Student: The target is the bacterial CRISPR type III-B/RAMP module-associated protein Cmr5.

Target sequence: MSPESRKAVARKAAIRRWTRVRFGAAGFGVLRLPGGEAIDAGLAALAGGEETIESLLVSLAAPRLKREGVPIPRELFPNANSRLYRLLGRTSGDMAHARYLAWLRQATSFADACASARLTRGKNA

Starting minibinder: MTREELIREAKNMSVRELFSKMVEYFPKDELQDVEFDVLARGDINLSKEAMELFDELIEEYLEEN

A model of the two together, with the target as the first chain:
């Protein structure tokens, strides 16, 4: 196993452990949070260094996700908005902007759900 | 200028005006999150070219300073 593969495996394991400790489940999709499956996929792809729709979404939303306590890898894709726009343009043509906004809504819905969950837990603490 | 004011007013600005306001009122380490809010919530109608310019302006600023 290459050094890069070992790092990717370690990062994925750390994300799952943090999510289990913080949220009681191995991933955000299991928690049924809106957008949780997209964030799960993005974190996994980002941990592996793979440029995908989801890893670019996590990269562009990283400060927001970090604020909600999501374990964001240190290495992010630069120019993530432009990269996502170009990726969607190759596959969606004239629909690229509409799909871009739909993906941003996934990240927004997820962050709002995390914030709501945190406020509820804060009231009980 | 607050972030919510910026988001509300973004639709009335050019990309360059928007970028200028972001740099003027927000610290560099918040800029990417402000960008996300503006793009996700700002009800702005950027052309494809304007979107690319906006992203380029922000990325260049973050890299240079």
């Amino acid at each position: 196993m290459s050094p890069e593969s070992r790092k990717a495996v370690a990062r994925k394991a750390a994300i799952r452990r943090w999510t289990r400790v913080r949220f009681g489940a191995a991933g955000f999709g299991v928690l049924r949070l809106p957008g949780g499956e997209a964030i799960d996929a993005g974190l996994a792809a980002l941990a592996g260094g793979e440029e995908t729709i989801e890893s670019l979404l996590v990269s562009l939303a990283a400060p927001r996700l970090k604020r909600e306590g999501v374990p964001i890898p240190r290495e992010l894709f630069p120019n993530a908005n432009s990269r996502l726009y170009r990726l969607l343009g190759r596959t969606s043509g004239d629909m690229a902007h509409a799909r871009y906004l739909a993906w941003l809504r996934q990240a927004t819905s997820f962050a709002d759900a995390c914030a709501s969950a945190r406020l509820t837990r804060g009231k009980n603490a | 200028m607050t972030r919510e004011e910026l988001i509300r007013e973004a639709k009335n600005m050019s990309v360059r005006e928007l970028f200028s306001k972001m740099v003027e009122y927000f610290p560099k380490d918040e800029l990417q999150d402000v960008e996300f809010d503006v793009l996700a919530r700002g009800d702005i109608n950027l052309s494809k070219e304007a979107m690319e310019l906006f992203d380029e302006l922000i990325e260049e600023y973050l890299e240079e300073n």

Tutor: All structures and binding effects discussed here are computed predictions rather than measurements.

Student: Binder Leu39, in helix 3, rests against target Asn81. What does L39Y do?

Tutor: Computed binding goes down, and the mutant has no reliable placement on the target. Tyrosine's larger, stiffer side chain may not fit where leucine does. The starting design remains the incumbent.

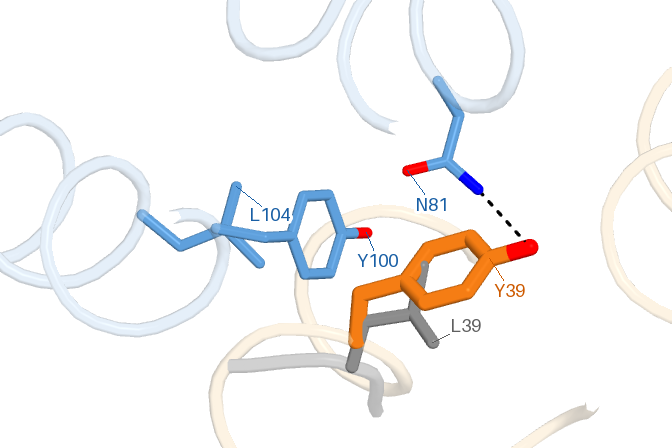
L39Y near target Asn81, Tyr100 and Leu104, with the old side chain gray, the new one orange and target residues blue. Here and below, any dashes link polar atoms that lie close in one sampled model; the text counts only contacts that most of the models share.

Student: What about Q32I+I44W+K48L? Binder Gln32 lies against target Pro63, Ile44 in the loop has no lasting contact, and Lys48 in helix 4 grazes target Tyr85.

Tutor: This mutant scores above the incumbent and replaces it, carrying all three changes forward. Ile32 keeps the contact with target Pro63, Trp44 makes a backbone hydrogen bond with target His97, and Leu48 packs against target Tyr85 and Arg86. Leucine plausibly offers better nonpolar contact while removing a positive charge near that arginine, but no single change can take the credit.

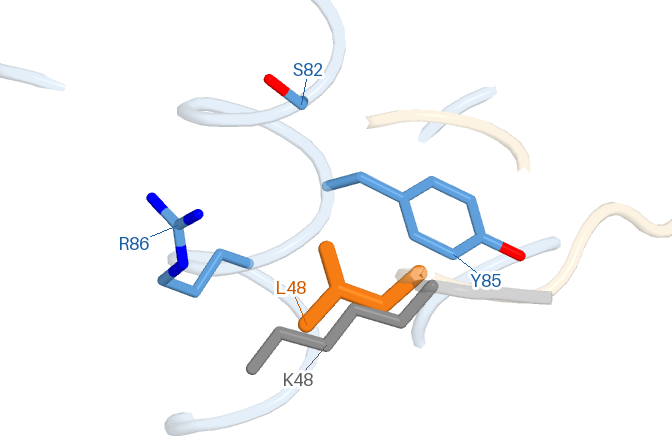
K48L beside target Ser82, Tyr85 and Arg86, with the old binder laid onto the new pose.

Student: In N45D+M51L+E59R, binder Asn45 starts out brushing target His97. Met51 lies against target Asn81, Ser82, Tyr85 and Tyr100, while Glu59 touches target Pro78 and Asn79 and hydrogen-bonds to the latter's backbone. How does it fare?

Tutor: Computed binding drops sharply. Asp45 and Leu51 keep their predecessors' neighbors, but Arg59 only skims target Asn79, and binder Leu46 loses a backbone hydrogen bond with target Tyr85. The charge reversal is a reasonable suspect, since arginine cannot accept a hydrogen bond as glutamate does.

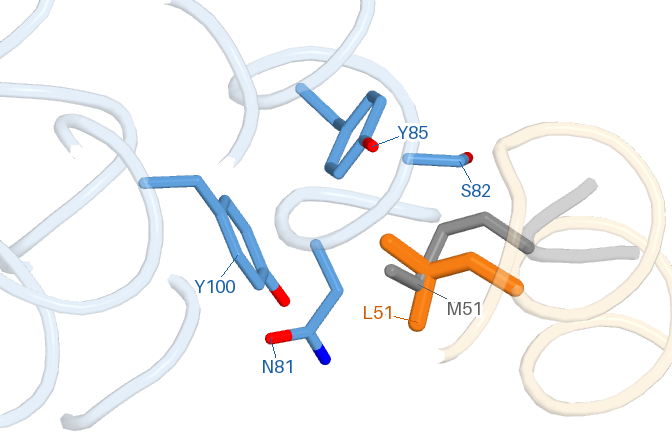
M51L among target Asn81, Ser82, Tyr85 and Tyr100.

Student: Binder Asp37, in helix 3, forms a salt bridge with target Arg64. What happens with D37E?

Tutor: It scores far below the incumbent, with no dependable binding arrangement. The charge is unchanged, so the extra methylene presumably puts the carboxylate in the wrong place or makes it too mobile.

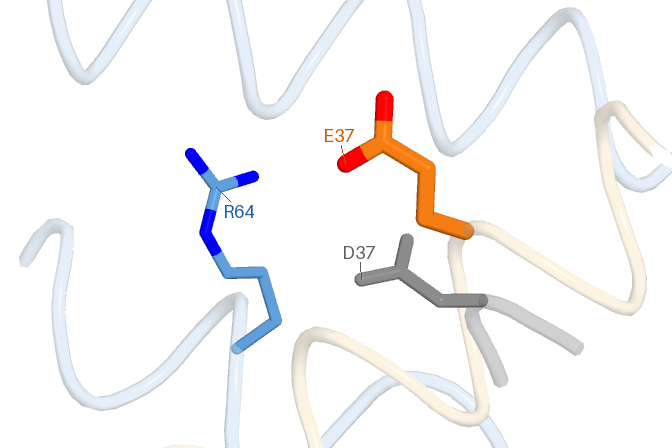
D37E next to target Arg64.

Student: And E9I? Binder Glu9 is in helix 1 and makes no consistent contact with the target.

Tutor: Computed binding goes up, so Ile9 joins the incumbent. It makes no consistent contact either, and the interface doesn't explain the gain. An effect on the binder's own fold is possible.

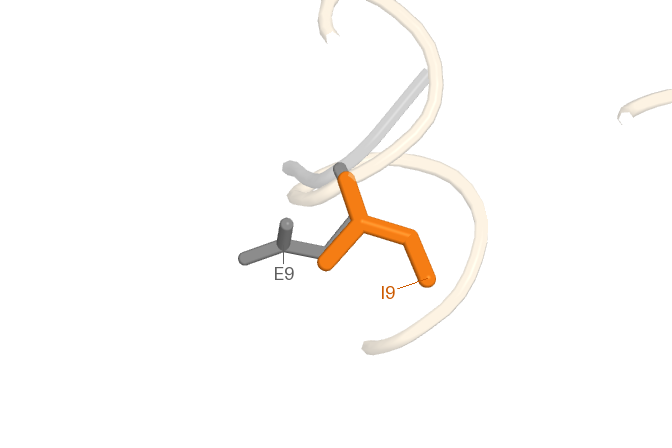
E9I, with no target residue near enough to be drawn.

Student: Binder Leu46, in the loop, has a backbone hydrogen bond with target Tyr85. How does L46F compare?

Tutor: It scores above the incumbent and is kept. Phe46 only grazes target Tyr85, without that bond, but binder Trp44 now packs against target Leu101. The ring may help indirectly, by reshaping the loop to seat the tryptophan better. The gain comes despite binder Arg3, already near target Arg64, also approaching target Arg67.

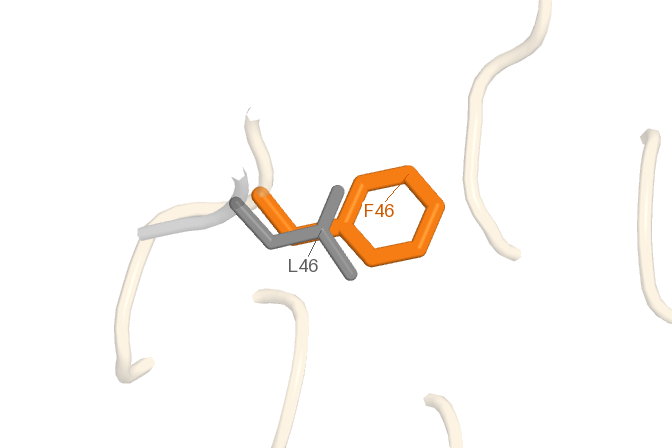
L46F, with no target residue within drawing range.

Student: Take M51T+E52Y+D55H, all in helix 4. Binder Met51 covers target Asn81, Ser82, Tyr85 and Tyr100. Glu52 touches target Ser82 and salt-bridges to Arg86. Asp55 nestles against target Asn79, Asn81 and Ser82, hydrogen-bonding to the last two backbones and to the serine side chain.

Tutor: Computed binding falls steeply. Thr51 touches target Tyr85 and His97, Tyr52 lies against target Tyr85 and Arg86 without a salt bridge, and His55 trades the aspartate's hydrogen bonds for one to target Tyr100. Binder Trp44 also leaves both target tyrosines. The new contacts apparently cannot replace the polar network and the tryptophan's packing.

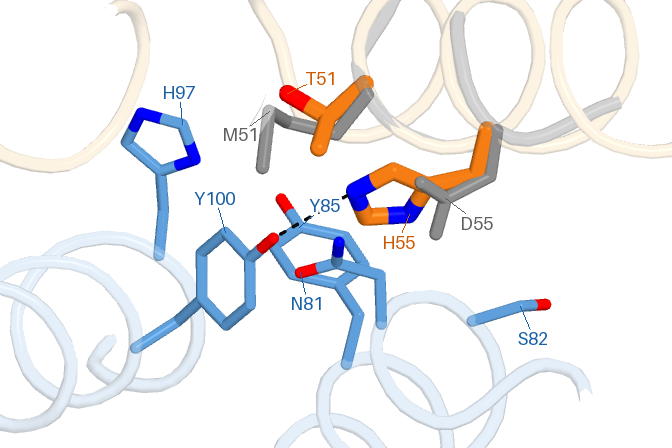
D55H and M51T near target Asn81, Ser82, Tyr85, His97 and Tyr100, with the old binder laid onto the new pose.

Student: What of E35A+E52A+E59D? Binder Glu35 hydrogen-bonds to target Asn81, Glu52 pairs with target Arg86, and Glu59 reaches target Pro78 and the Asn79 backbone.

Tutor: The mutant scores well below the incumbent, and its position on the target is uncertain. Alanine side chains can make neither polar interaction and aspartate has less reach, so several anchors probably weaken together.

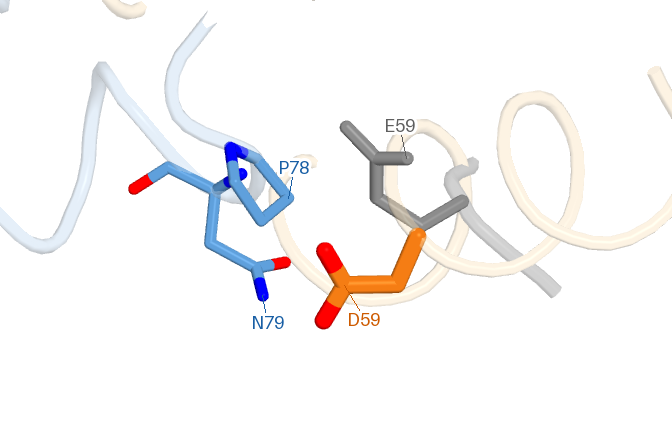
E59D near target Pro78 and Asn79, with the mutant laid onto the incumbent's pose.

Student: Consider R3N+D55T+E56D. Binder Arg3 sits near the like charges of target Arg64 and Arg67, Asp55 bonds to target Asn81 and Ser82, and Glu56 just brushes target Asn79.

Tutor: There is a large fall in computed binding, and no trustworthy pose emerges. Any relief of repulsion may be outweighed at position 55, where threonine lacks a carboxylate to accept several hydrogen bonds at once. The individual effects can't be separated.

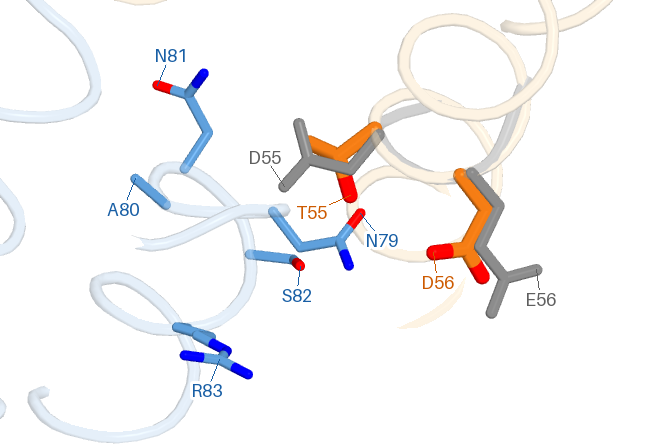
D55T and E56D by target Asn79, Asn81 and Ser82, with the mutant laid onto the incumbent's pose.

Student: Binder Asp33, in helix 3, salt-bridges to target Arg64 and Arg67. What does D33W give?

Tutor: A mutant that scores far below the incumbent and finds no convincing placement. Tryptophan can stack against arginine, but here that seems a poor substitute for a compact negative charge shared between the two.

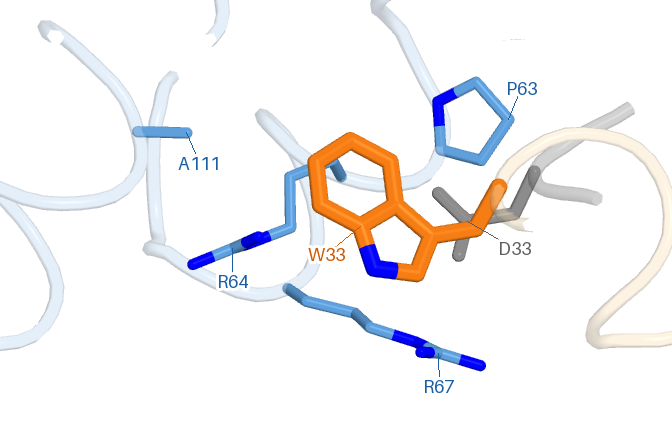
D33W near target Pro63, Arg64, Arg67 and Ala111.

Student: How about K28V+A40P+S47N? Binder Lys28 has no regular partner, Ala40 rests on target Leu104, and Ser47 lightly touches target Tyr85.

Tutor: Computed binding goes down a long way, and the binder shifts. Val28 meets target Pro63 while binder Ile32 leaves it, Asn47 hydrogen-bonds to target Tyr85 and His97, and Pro40 merely grazes that histidine. Proline lacks the backbone hydrogen a helix uses, so it may distort helix 3.

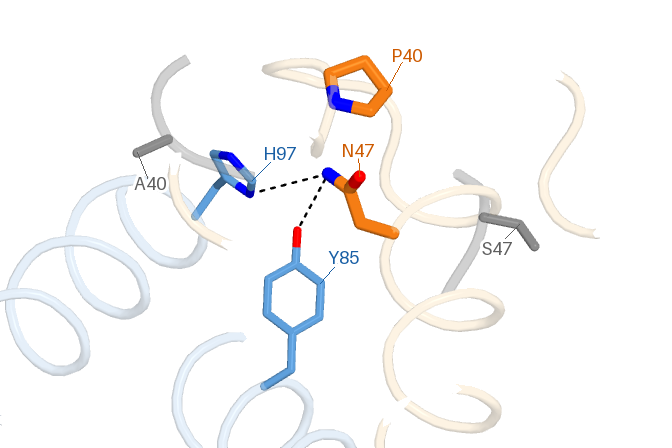
S47N and A40P near target Tyr85 and His97, with the old binder laid onto the new pose.

Student: Binder Phe36, in helix 3, packs among target Leu60, Ala61, Arg64 and Ala107. What is predicted for F36Y?

Tutor: It scores far below the incumbent. Tyr36 ends up on a different patch, against target Ala14, Ile15 and Pro73. The original, largely nonpolar pocket probably lacks either room or a partner for the added hydroxyl.

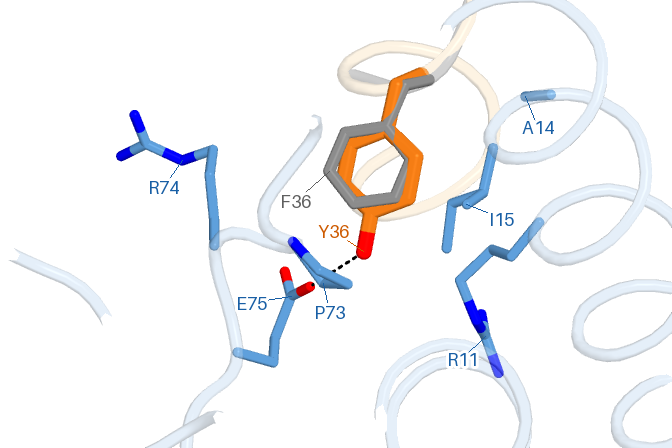
F36Y near target Ala14, Ile15 and Pro73, with the old binder laid onto the new pose.

Student: And E35I+L39Q+D55N? Binder Glu35 hydrogen-bonds to target Asn81, Leu39 leans on it, and Asp55 bonds to both it and target Ser82.

Tutor: Computed binding is much lower, and the pose moves. Ile35 has no steady partner, while Gln39 turns to target Leu104 and hydrogen-bonds to Tyr100. Asn55 keeps bonds to the target's Asn81 backbone and Ser82 side chain, but loses the one to the Ser82 backbone. Binder Phe36 also parts from target Arg64. Disturbing the residues around target Asn81 together may let the binder slide.

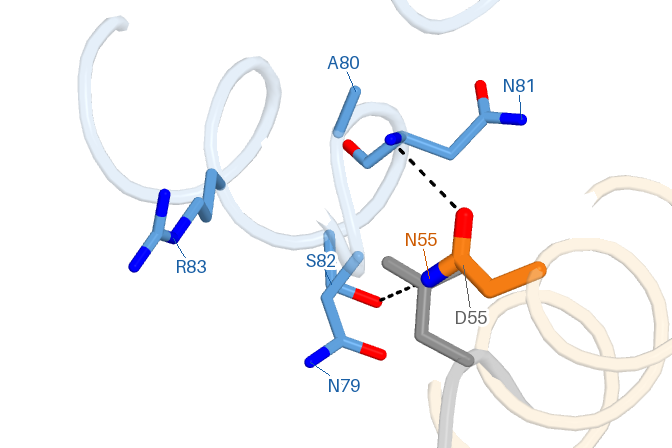
D55N beside target Asn79, Asn81 and Ser82.

Student: What happens with A40Y+E52L+E59Y? Binder Ala40 touches target Leu104, Glu52 pairs with target Arg86, and Glu59 meets target Pro78 and Asn79.

Tutor: The mutant scores a long way below the incumbent, with no credible docking position. Tyrosine may be too bulky for alanine's spot, and two carboxylates with polar partners disappear at the same time.

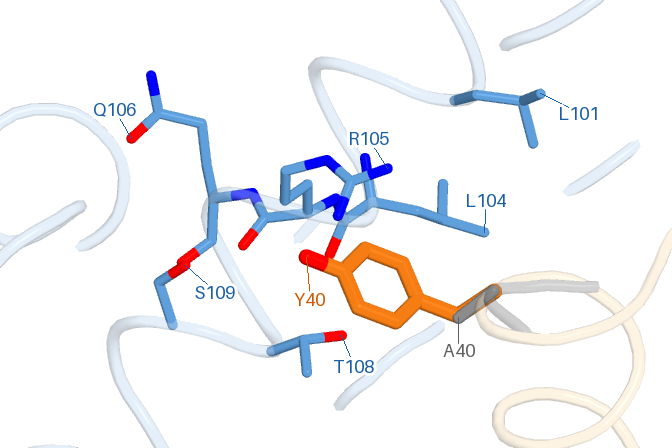
A40Y near target Leu101, Leu104, Arg105 and Thr108, with the mutant laid onto the incumbent's pose.

Student: Now W44F+L48Y+E59Q. Binder Trp44 spans target Tyr85, His97, Tyr100 and Leu101. Leu48 lies on target Tyr85 and Arg86, and Glu59 touches target Pro78 while bonding to the Asn79 backbone.

Tutor: Computed binding goes down. Phe44 only brushes target His97, and Gln59 keeps target Pro78 but loses the hydrogen bond. Tyr48 adds contact with target Ser82 and a hydrogen bond to Arg86, apparently too little to compensate. The smaller ring at 44 seems unable to span the patch, though its share of the loss is unknown.

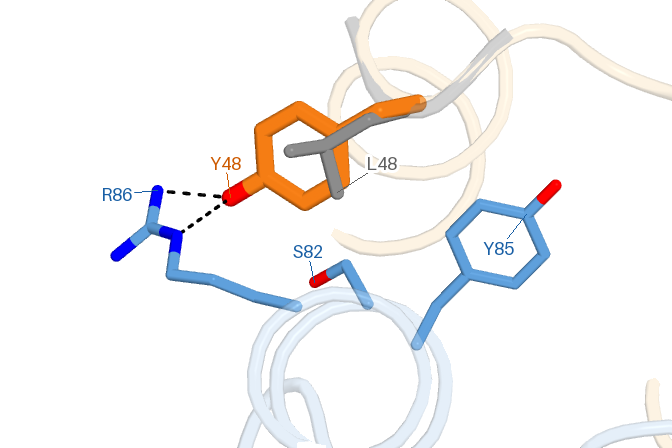
L48Y against target Ser82, Tyr85 and Arg86.

Student: Binder Ile32, in helix 3, packs against target Pro63. What does I32G do?

Tutor: It scores far below the incumbent. Gly32 hardly reaches the proline. Glycine offers no side chain for packing and tends to loosen helices, and both could matter right beside binder Asp33.

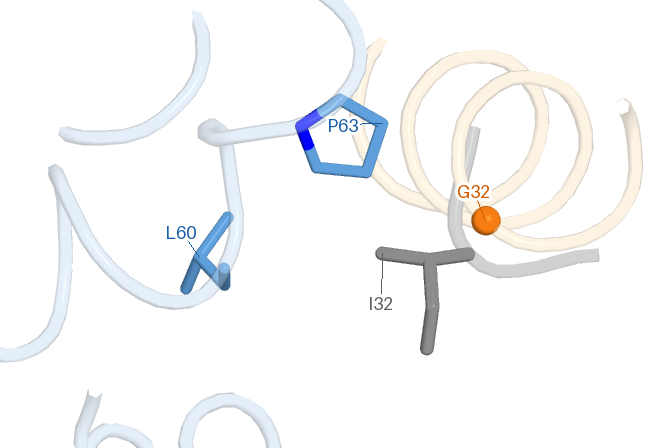
I32G near target Leu60 and Pro63.

Student: What about F36Y+F46I+E52D? Binder Phe36 fills the pocket by target Leu60 and Ala107, Phe46 skims target Tyr85, and Glu52 salt-bridges to target Arg86.

Tutor: Computed binding drops heavily, leaving no reliable pose. F36Y causes a large loss alone and could account for this, so we learn little about the other two changes.

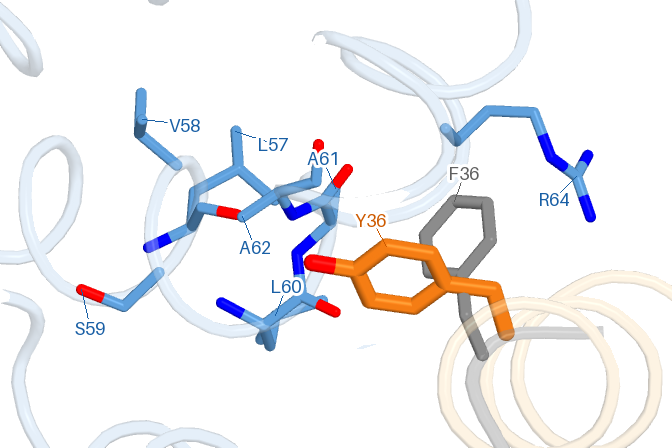
F36Y near target Leu60, Ala61 and Arg64, with the mutant laid onto the incumbent's pose.

Student: And E35M+F36E+F46L? Binder Glu35 bonds to target Asn81, Phe36 occupies that same pocket, and Phe46 grazes target Tyr85.

Tutor: This one scores far below the incumbent, and its placement is unresolved. Putting a charge into the mostly nonpolar pocket is probably costly, even with target Arg64 nearby. Methionine is also a poor hydrogen-bond partner, and returning to Leu46 undoes an earlier gain.

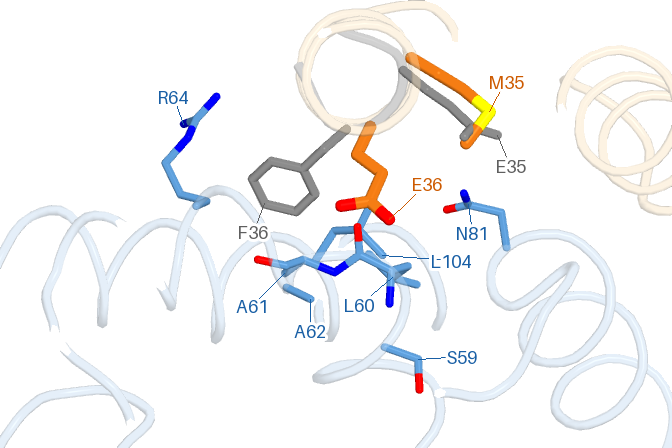
F36E and E35M near target Leu60, Ala61, Arg64 and Asn81, with the mutant laid onto the incumbent's pose.

Student: Binder Glu59 packs on target Pro78 and hydrogen-bonds to the Asn79 backbone. What does E59D do alone?

Tutor: Computed binding goes down sharply. Asp59 retains the hydrogen bond but loses contact with target Pro78, suggesting that glutamate's length matters. This change could also explain much of the loss with E35A+E52A+E59D.

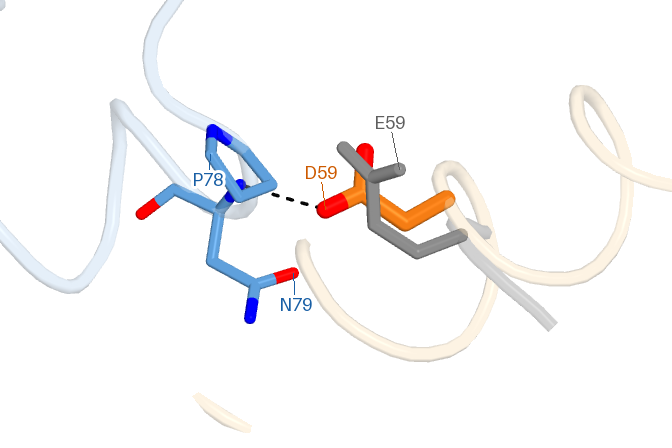
E59D beside target Pro78 and Asn79.

Student: Which design is best overall?

Tutor: The incumbent, carrying E9I+Q32I+I44W+L46F+K48L. It scores far above the start, and its interface is predicted with confidence.

Final sequence: MTREELIRIAKNMSVRELFSKMVEYFPKDELIDVEFDVLARGDWNFSLEAMELFDELIEEYLEEN

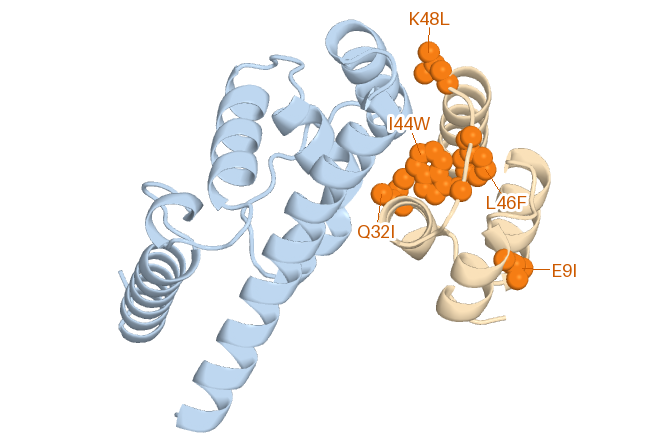
The final complex, with the target pale blue, the binder pale orange and side chains that differ from the start as orange spheres.

Student: So what does this target want from a binder?

Tutor: In helix 3, the predictions favor Phe36 in the pocket of target Leu60, Ala61, Arg64 and Ala107, with Asp33 and Asp37 meeting the target's arginines. Around them, they favor Ile32 on target Pro63, Leu39 on target Asn81 and, less certainly, a small Ala40 on target Leu104.

In the loop and helix 4, they favor broad nonpolar contact around target Tyr85 and Tyr100 from Trp44, Leu48 and Met51. Binder carboxylates supply the polar anchors: Glu35 to target Asn81, Glu52 to target Arg86, Asp55 to target Asn81 and Ser82, and Glu59 to target Asn79. Of these seven positions, only 59 is tested alone. Binder Ile9 and Phe46 appear to help indirectly.

The predictions argue against glycine at 32, tryptophan at 33, tyrosine at 36 or 39, and probably a charge at 36 or proline at 40. They also favor matching each acid's length to its site, with aspartate at 37 and glutamate at 59, because keeping the charge alone does not preserve computed binding.